How does a small protein grip a surface that is both charged and oily? The site considered here, on the NTR domain of human complement C3, mixes acidic and hydrophobic side chains along two helical stretches and ends in a short loop. A binder has to cover the nonpolar groups while giving the polar ones partners to replace the water they lose. Our binder is a nanobody, and each chain is numbered sequentially as shown.

Target: CFIQKSDDKVTLEERLDKACEPGVDYVYKTRLVKVQLSNDFDEYIMAIEQTIKSGSDEVQVGQQRTFISPIKCREALKLEEKKHYLMWGLSSDFWGEKPNLSYIIGKDTWVEHWPEEDECQDEENQKQCQDLGAFTESMVVFGC

Starting nanobody: EVQLVESGGGLVQPGGSLTLSCAASGFTFSSYVMAWYRQAPGKKRELVAGINNEGNTFYADSVKGRFTISRDNAKNSVYLQMNSLRAEDTAVYYCAATPRNSLALSAFQYWGQGTLVTVSS

This is the structural model for those sequences.
């Protein structure tokens, strides 16, 4: 599994540069609605709560999309239902065709827990919450 | 030839104010996003403020409420008004320009030489 978990703090500038790299198709704030584990792939049904960067999928806020992941990434991802995430990924990381397109969580997919509003009051989360807000503002107003 | 020339840096006491200016030439200034970045010794270059061609602005949380970015397209200039300065604002301040509607560091293709701001008693 290739989701980088660093003991270093990711900076606003690092998020902006990586989300704006060539090939990054979409940037969403999501909420995990349902986890469907299987022997082949794990399926994560995500509600798209914000299209910070709209991509090739013309998804509208409130619609749901399936994100699929190799089983070997299950323990590293540790995604939890009802939690929110910042997600971005490549235009090449889709499975299937419209209208039943699925997103692939691959080595270049960013999946970051977005703390709940009450969790942002904790000192350990304040910087992340501030940076996520600033990232979103920059992406929405200025883009890439 | 594109040039970005910063001015207005210097030594100032905590609580003081400075105005940085950046004069631009060699490109169509009014169509570019302009930004101020800063870099303290031993630290990574950080975004301070940005302003796009429509006048929309962005401020880093560490400077919000204290710093104001503005532009004057007639003079091909961008400004950074810095108030209530603190020791942690000590850095070299860089003016940067991009034709992209973006504040990503890698988007900025033109950079000034920088102007030093030192906040010290």
């Amino acid at each position: 599994c290739f989701i980088q978990k660093s003991d270093d703090k990711v900076t606003l500038e690092e998020r902006l540069d990586k989300a704006c790299e060539p090939g990054v198709d979409y940037v969403y704030k999501t909420r995990l609605v349902k986890v469907q584990l299987s022997n082949d792939f794990d399926e994560y049904i995500m509600a798209i709560e914000q299209t910070i960067k709209s991509g090739s999928d013309e998804v509208q806020v409130g619609q749901q999309r399936t994100f699929i992941s190799p089983i070997k990434c299950r323990e590293a991802l540790k995604l939890e239902e009802k939690k929110h995430y910042l997600m971005w990924g490549l235009s090449s990381d889709f499975w299937g065709e419209k209208p039943n397109l699925s997103y692939i969580i691959g080595k270049d997919t960013w999946v970051e827990h977005w703390p709940e509003e009450d969790e942002c009051q904790d000192e350990e989360n304040q910087k992340q919450c501030q940076d996520l807000g600033a990232f979103t503002e920059s992406m929405v107003v200025f883009g890439c | 030839e594109v040039q970005l020339v910063e001015s207005g840096g210097g030594l100032v006491q905590p609580g003081g104010s400075l105005t940085l200016s950046c004069a631009a030439s060699g490109f169509t200034f009014s169509s570019y996003v302009m930004a101020w970045y800063r870099q303290a010794p031993g630290k990574k270059r950080e975004l301070v403020a940005g302003i796009n061609n429509e006048g929309n602005t962005f401020y880093a949380d560490s400077v919000k409420g204290r710093f104001t970015i503005s532009r004057d397209n007639a003079k091909n200039s961008v400004y950074l008004q810095m108030n209530s300065l603190r020791a942690e604002d000590t850095a070299v301040y860089y003016c940067a320009a991009t034709p992209r509607n973006s504040l990503a560091l890698s988007a900025f293709q033109y950079w000034g030489q920088g102007t030093l701001v030192t906040v010290s008693s």

All structures and outcomes here are computed by a model, and none has been tested experimentally. Each step mutates the baseline, meaning the best design so far, and mutations always belong to the nanobody.

Step 1. What happens with G50→L, A104→W and L105→W together? In CDR2, G50 only grazes target F142. In CDR3, A104 rests against target L16 and C20, and the backbone of L105 hydrogen-bonds to target D17.

Prediction: The design is far less likely to bind, by the model, which finds no reliable placement for it. The added bulk probably does not fit, though no single mutation can be blamed. The baseline stays.

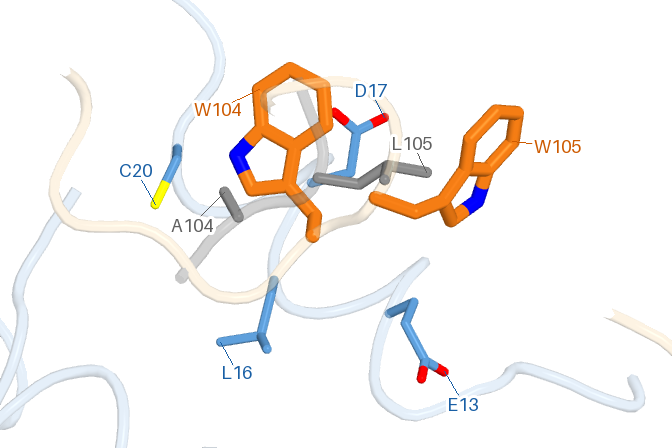
A104→W and L105→W near target E13, L16, D17 and C20, with old side chains in gray, new ones in orange and target residues in blue. Only one of the repeated predictions is pictured each time, with dashes for its possible hydrogen bonds; some don't hold up in repeat predictions, and the text doesn't count them.

Step 2. What about A104→K alone, replacing the methyl group that meets target L16 and C20?

Prediction: This is computed to be highly unfavorable, and no dependable complex emerges. Despite the acids nearby, this nonpolar spot seems unsuited to a long, charged side chain. Alanine stays.

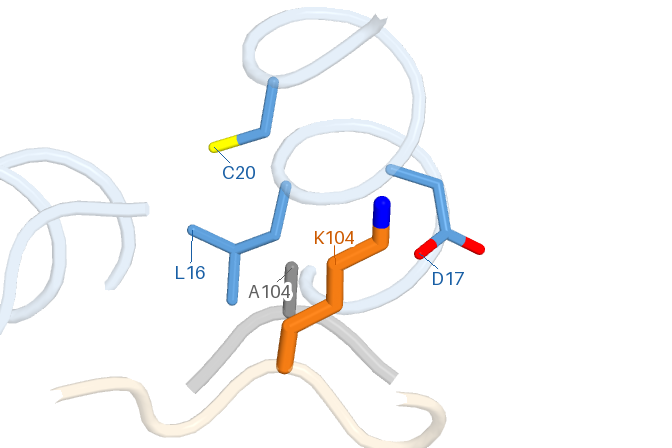
A104→K beside target L16, D17 and C20.

Step 3. How does CDR3 respond to S102→T, L105→E and S106→K? S102 hydrogen-bonds to the backbone of target F142 and C144 and lies against C144. L105 and S106 both bond to target D17 through their backbones, as does the S106 hydroxyl.

Prediction: The trio is predicted to improve binding and enters the baseline. T102 still touches target C144 but now bonds to the backbone of G143. E105 and K106 preserve the backbone bonds to target D17, and K106 also lies along it. Closer packing may outweigh the repulsion between E105 and that aspartate, but the contributions cannot be separated.

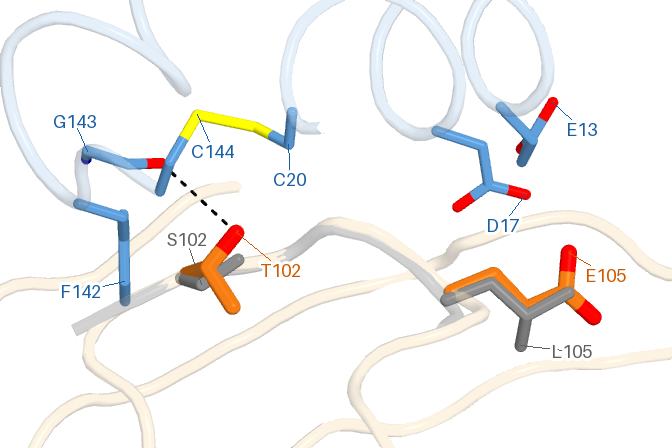
S102→T and L105→E with target E13, D17, C20, F142, G143 and C144.

Step 4. N101 in CDR3 leans on target F142 and hydrogen-bonds to its backbone. What does N101→I do?

Prediction: It is predicted to impair binding, so asparagine remains. Isoleucine still touches target F142, but its side chain cannot form the hydrogen bond, which is the likely cost.

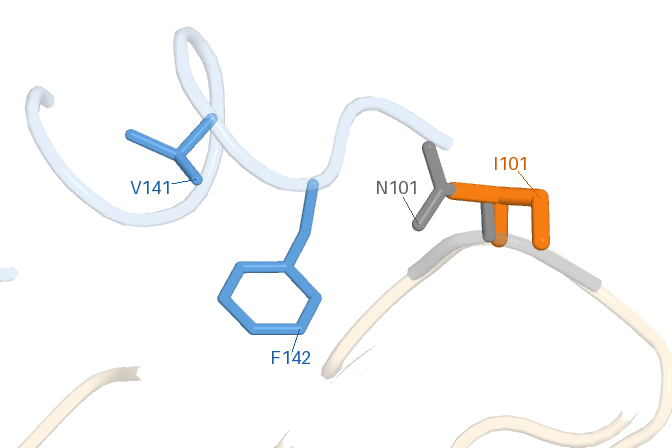
N101→I next to target V141 and F142.

Step 5. What follows from N56→M, A104→M and E105→R? N56 in CDR2 touches target V141, A104 sits on target L16 and C20, and the E105 backbone bonds to target D17.

Prediction: By the model, binding becomes much less likely, with no trustworthy arrangement of the chains, and the set is dropped. Step 2 makes the longer residue at 104 a suspect, although the other mutations may contribute.

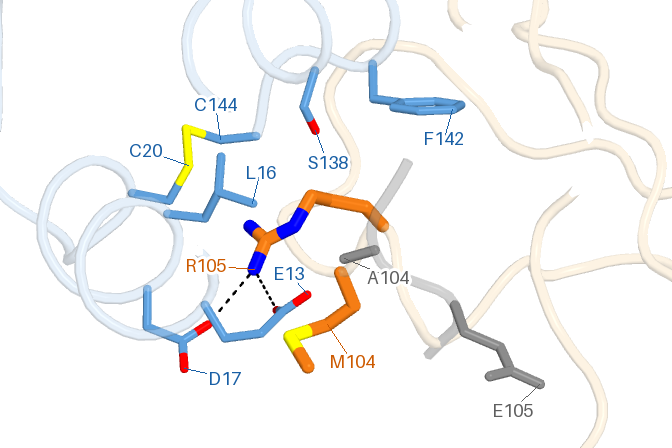
E105→R and A104→M, with the old binder overlaid on the new pose, near target E13, L16, D17, C20 and F142.

Step 6. V33 in CDR1 contacts target F142. How does V33→T, which exchanges a methyl for a hydroxyl, fare?

Prediction: The exchange is computed to be favorable and is carried forward. Threonine has nearly the shape of valine and keeps touching target F142, so the contacts do not explain the gain.

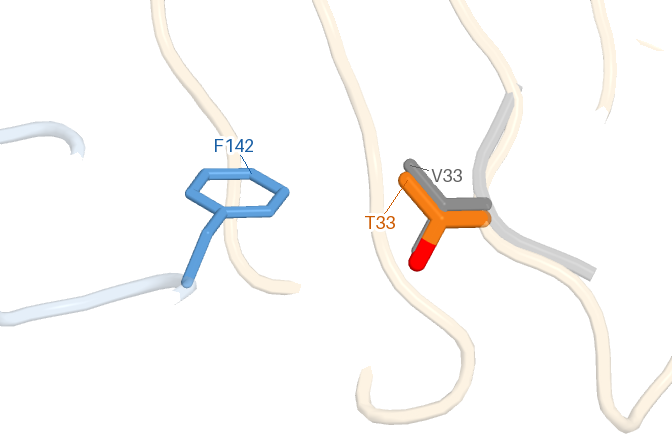
V33→T against target F142.

Step 7. E105 bonds to target D17 through its backbone while holding a like charge close to it. What is the effect of E105→H?

Prediction: The design is about as likely to bind as before, by the model, and E105 stays. Histidine keeps the backbone bond and removes the repulsion, suggesting that the neighboring charges cost little.

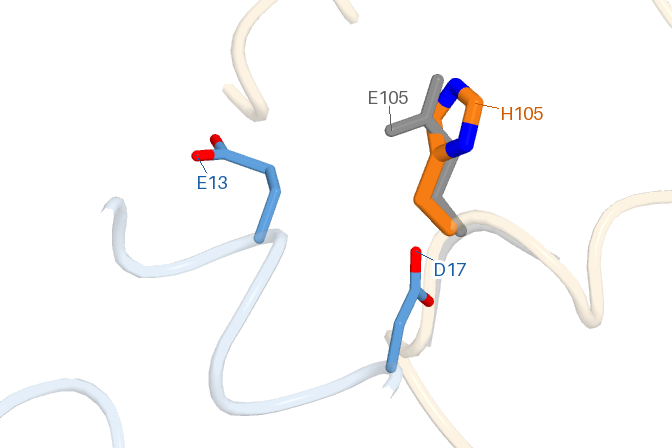
E105→H near target E13 and D17.

Step 8. What if T33→L, N56→F and R100→M are combined? T33 touches target F142, N56 touches target V141, and R100 in CDR3 hydrogen-bonds to the backbone of target C144.

Prediction: The combination is predicted to impair binding severely and is discarded. L33 meets target F142 and F56 spans V141 and F142, but M100 hardly reaches C144. K106 gains a salt bridge to target E21, while nanobody F58 loses contact with target E137 and S138, and K64 loses its salt bridge to E137. Larger residues around target F142 may shift the whole nanobody.

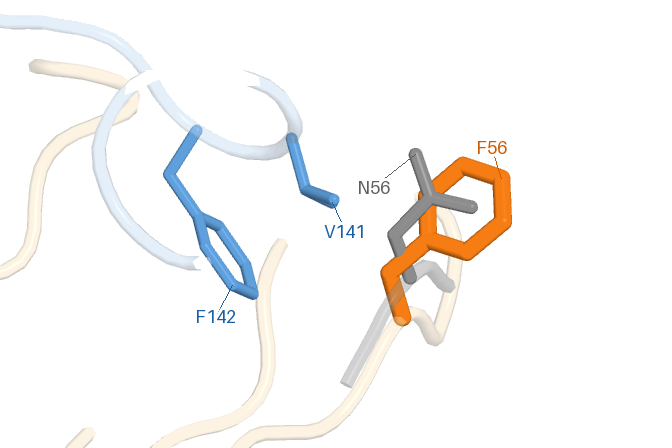
N56→F beside target V141 and F142.

Step 9. Where do T33→V, N53→T and Q109→E lead? T33 lies against target F142, whereas N53 in CDR2 and Q109 in CDR3 have no lasting target contact.

Prediction: They are computed to be unfavorable, and the baseline holds. V33 touches target F142 and the other two stay unengaged. In the framework, K44 loses its salt bridge to target E14, and F58 of CDR2 leaves target L12. Undoing step 6 plausibly explains some of the decline.

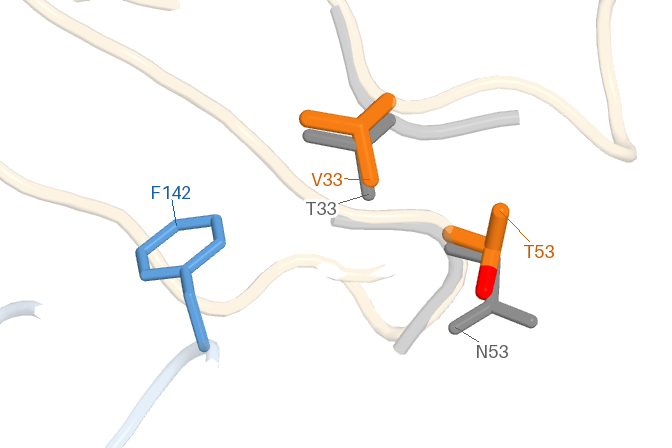
T33→V and N53→T, shown with target F142.

Step 10. K106 lies along target D17 and bonds to it through the backbone. How does K106→R compare?

Prediction: Arginine makes the nanobody less likely to bind, by the model, so lysine is retained. R106 keeps those contacts and adds salt bridges to target D17 and E21, which leaves the result unexplained. In general, exposed salt bridges need not repay the cost of displacing water.

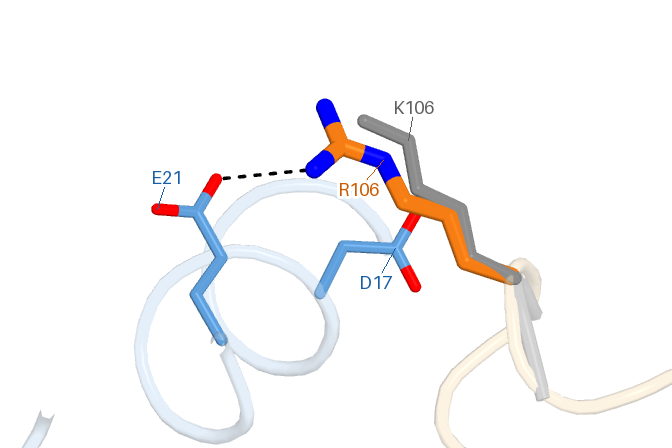
K106→R with target D17 and E21.

Step 11. What comes of N52→F, R100→F and T102→L? N52 in CDR2 touches target F142, R100 bonds to the backbone of target C144, and T102 touches C144 while bonding to the backbone of G143.

Prediction: The set is computed to be strongly unfavorable and is not kept. The model cannot place the nanobody with confidence. Lost hydrogen-bonding groups and crowding around target F142 are both possible causes.

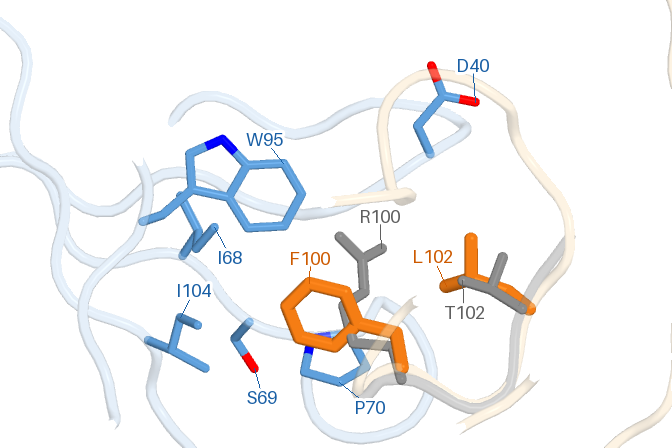
R100→F and T102→L, with the old binder overlaid on the new pose, near target D40, I68, S69, P70, W95 and I104.

Step 12. How do N53→D, E105→L and K106→G fare? N53 has no stable partner on the target, the backbones at 105 and 106 bond to target D17, and K106 also rests against it.

Prediction: They are predicted to impair binding, leaving the baseline unchanged. D53 remains unengaged, L105 only brushes target D17, and G106 keeps just the backbone bond. F58 also loses target L12. A more flexible loop with less packing could be responsible, though no mutation is isolated.

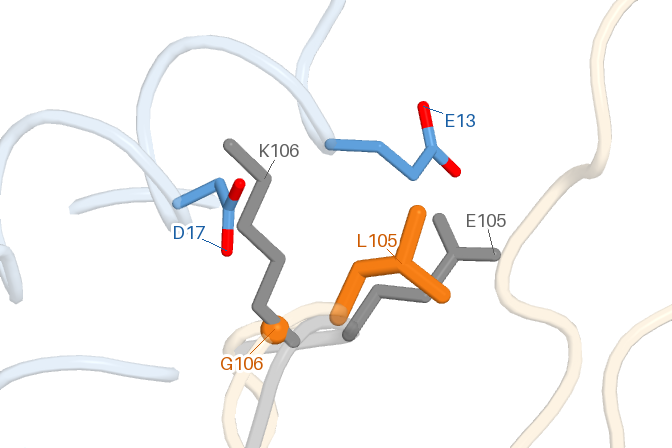
E105→L and K106→G near target E13 and D17.

Step 13. What does K106→Y do, putting a ring where lysine lies against target D17?

Prediction: By the model, this design is less likely to bind, and K106 stays. Tyrosine keeps the contacts with target D17, extends over C20, E21 and P22, and hydrogen-bonds to the C20 backbone. However, the salt bridge from K44 to target E14 disappears, so the local gains may come at the expense of the overall fit.

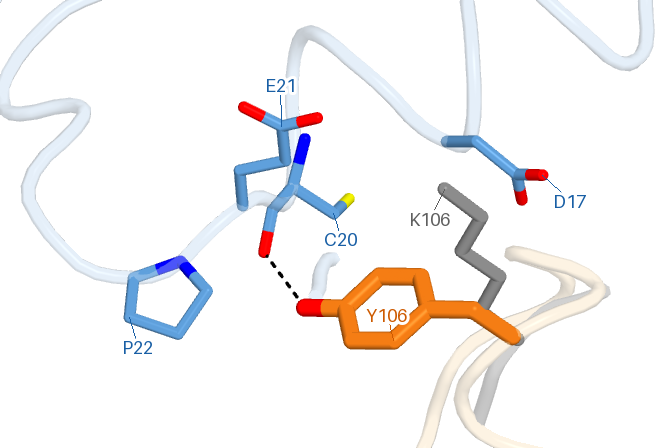
K106→Y with target D17, C20, E21 and P22.

Step 14. A104 sits against target L16 and C20. What is the result of A104→Y?

Prediction: The mutation is predicted to impair binding greatly and is rejected. Y104 touches target D17 and C20 but no longer L16. N101 and T102 gain bonds to the target backbone at V141 and F142, yet K44 loses its bridge to target E14, L47 its packing against E13, and F58 its contact with S138. Nanobody D61 also approaches the like charge of target D131. Every larger residue tried at 104, alone or in combination, fares badly, suggesting that there is little room.

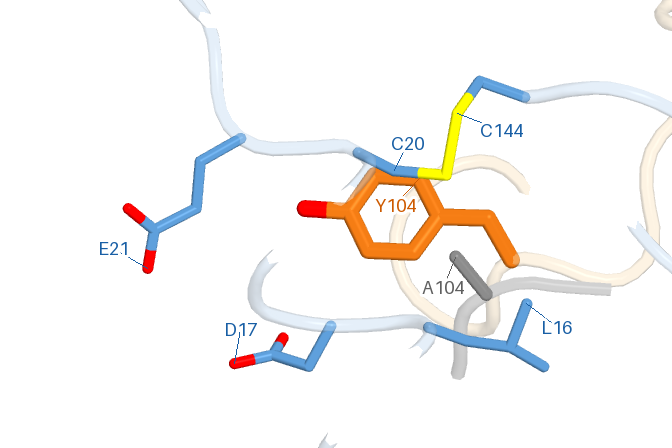
A104→Y among target L16, D17, C20, E21 and C144.

Step 15. What about E105→M, replacing the acid that sits near target D17 and bonds to it through the backbone?

Prediction: Methionine is computed to be slightly favorable and joins the baseline. It keeps the backbone bond and now lies against target E13. Since histidine also removes the negative charge but brings no benefit, the added packing is the likelier source of this small gain.

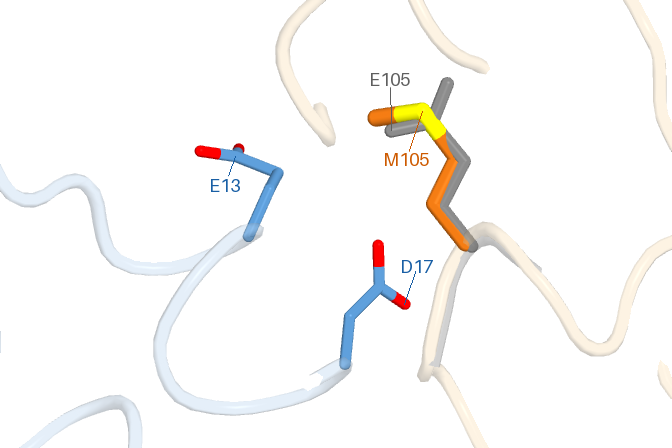
E105→M beside target E13 and D17.

Step 16. T102 touches target C144 and hydrogen-bonds to the backbone of G143. How does T102→I fare?

Prediction: Binding is less likely, by the model, and threonine stays. I102 touches target C20 and C144 but gives up the hydrogen bond. R100 loses its bond to target C144, K44 its bridge to E14, and F58 its contact with L12. As at position 101, a polar link to the target backbone appears to matter more than added hydrocarbon.

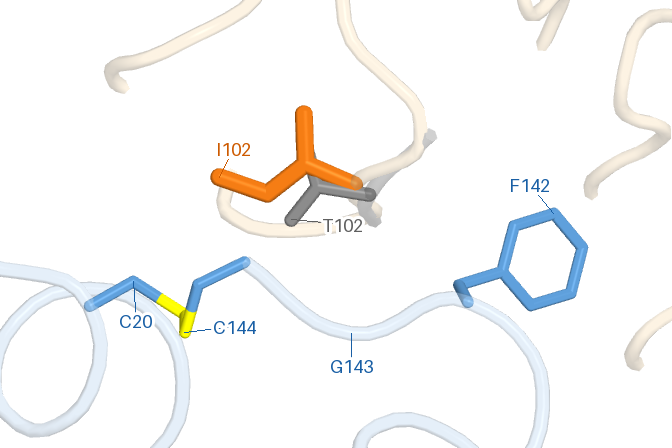
T102→I with target C20, F142, G143 and C144.

The best design is the baseline from step 15, which differs from the start by V33→T, S102→T, L105→M and S106→K. By the model, it is far more likely to bind than the starting nanobody, and its interface is predicted with confidence.

Final nanobody: EVQLVESGGGLVQPGGSLTLSCAASGFTFSSYTMAWYRQAPGKKRELVAGINNEGNTFYADSVKGRFTISRDNAKNSVYLQMNSLRAEDTAVYYCAATPRNTLAMKAFQYWGQGTLVTVSS

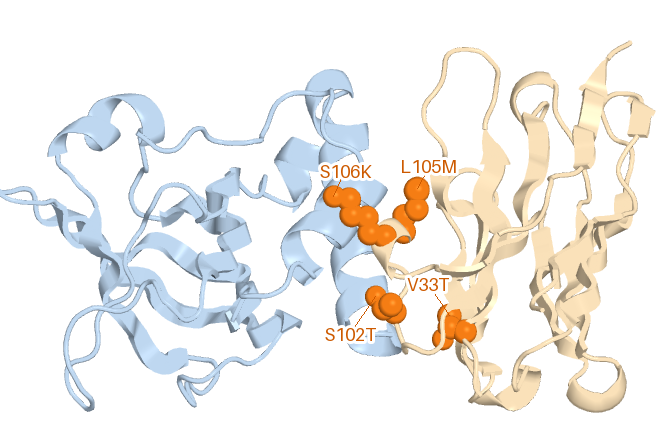
The whole final complex, with the target in pale blue, the nanobody in pale orange and the side chains that differ from the start as orange spheres.

The predictions favor a binder that surrounds target F142 without crowding it. Nanobody T33, N52, F58, N101 and L103 do this, with N56 on neighboring target V141 and the F58 ring reaching both helical stretches. Positions 101 and 102 do best with compact polar side chains that bond to the target backbone, and R100 adds a similar link, though it is never tested alone. Against the acidic helix, the model prefers a small alanine at 104, lysine at 106 and, slightly, methionine at 105, with the backbones of the latter two holding target D17. The framework completes the interface, with L47 on target E13 and salt bridges from K44 to target E14 and from K64 to target E137.

The predictions argue against enlarging position 104, replacing the polar links at 101 and 102 with hydrocarbon, or adding several bulky residues around target F142. They also disfavor arginine and tyrosine at 106, where extra local contacts do not yield better predicted binding.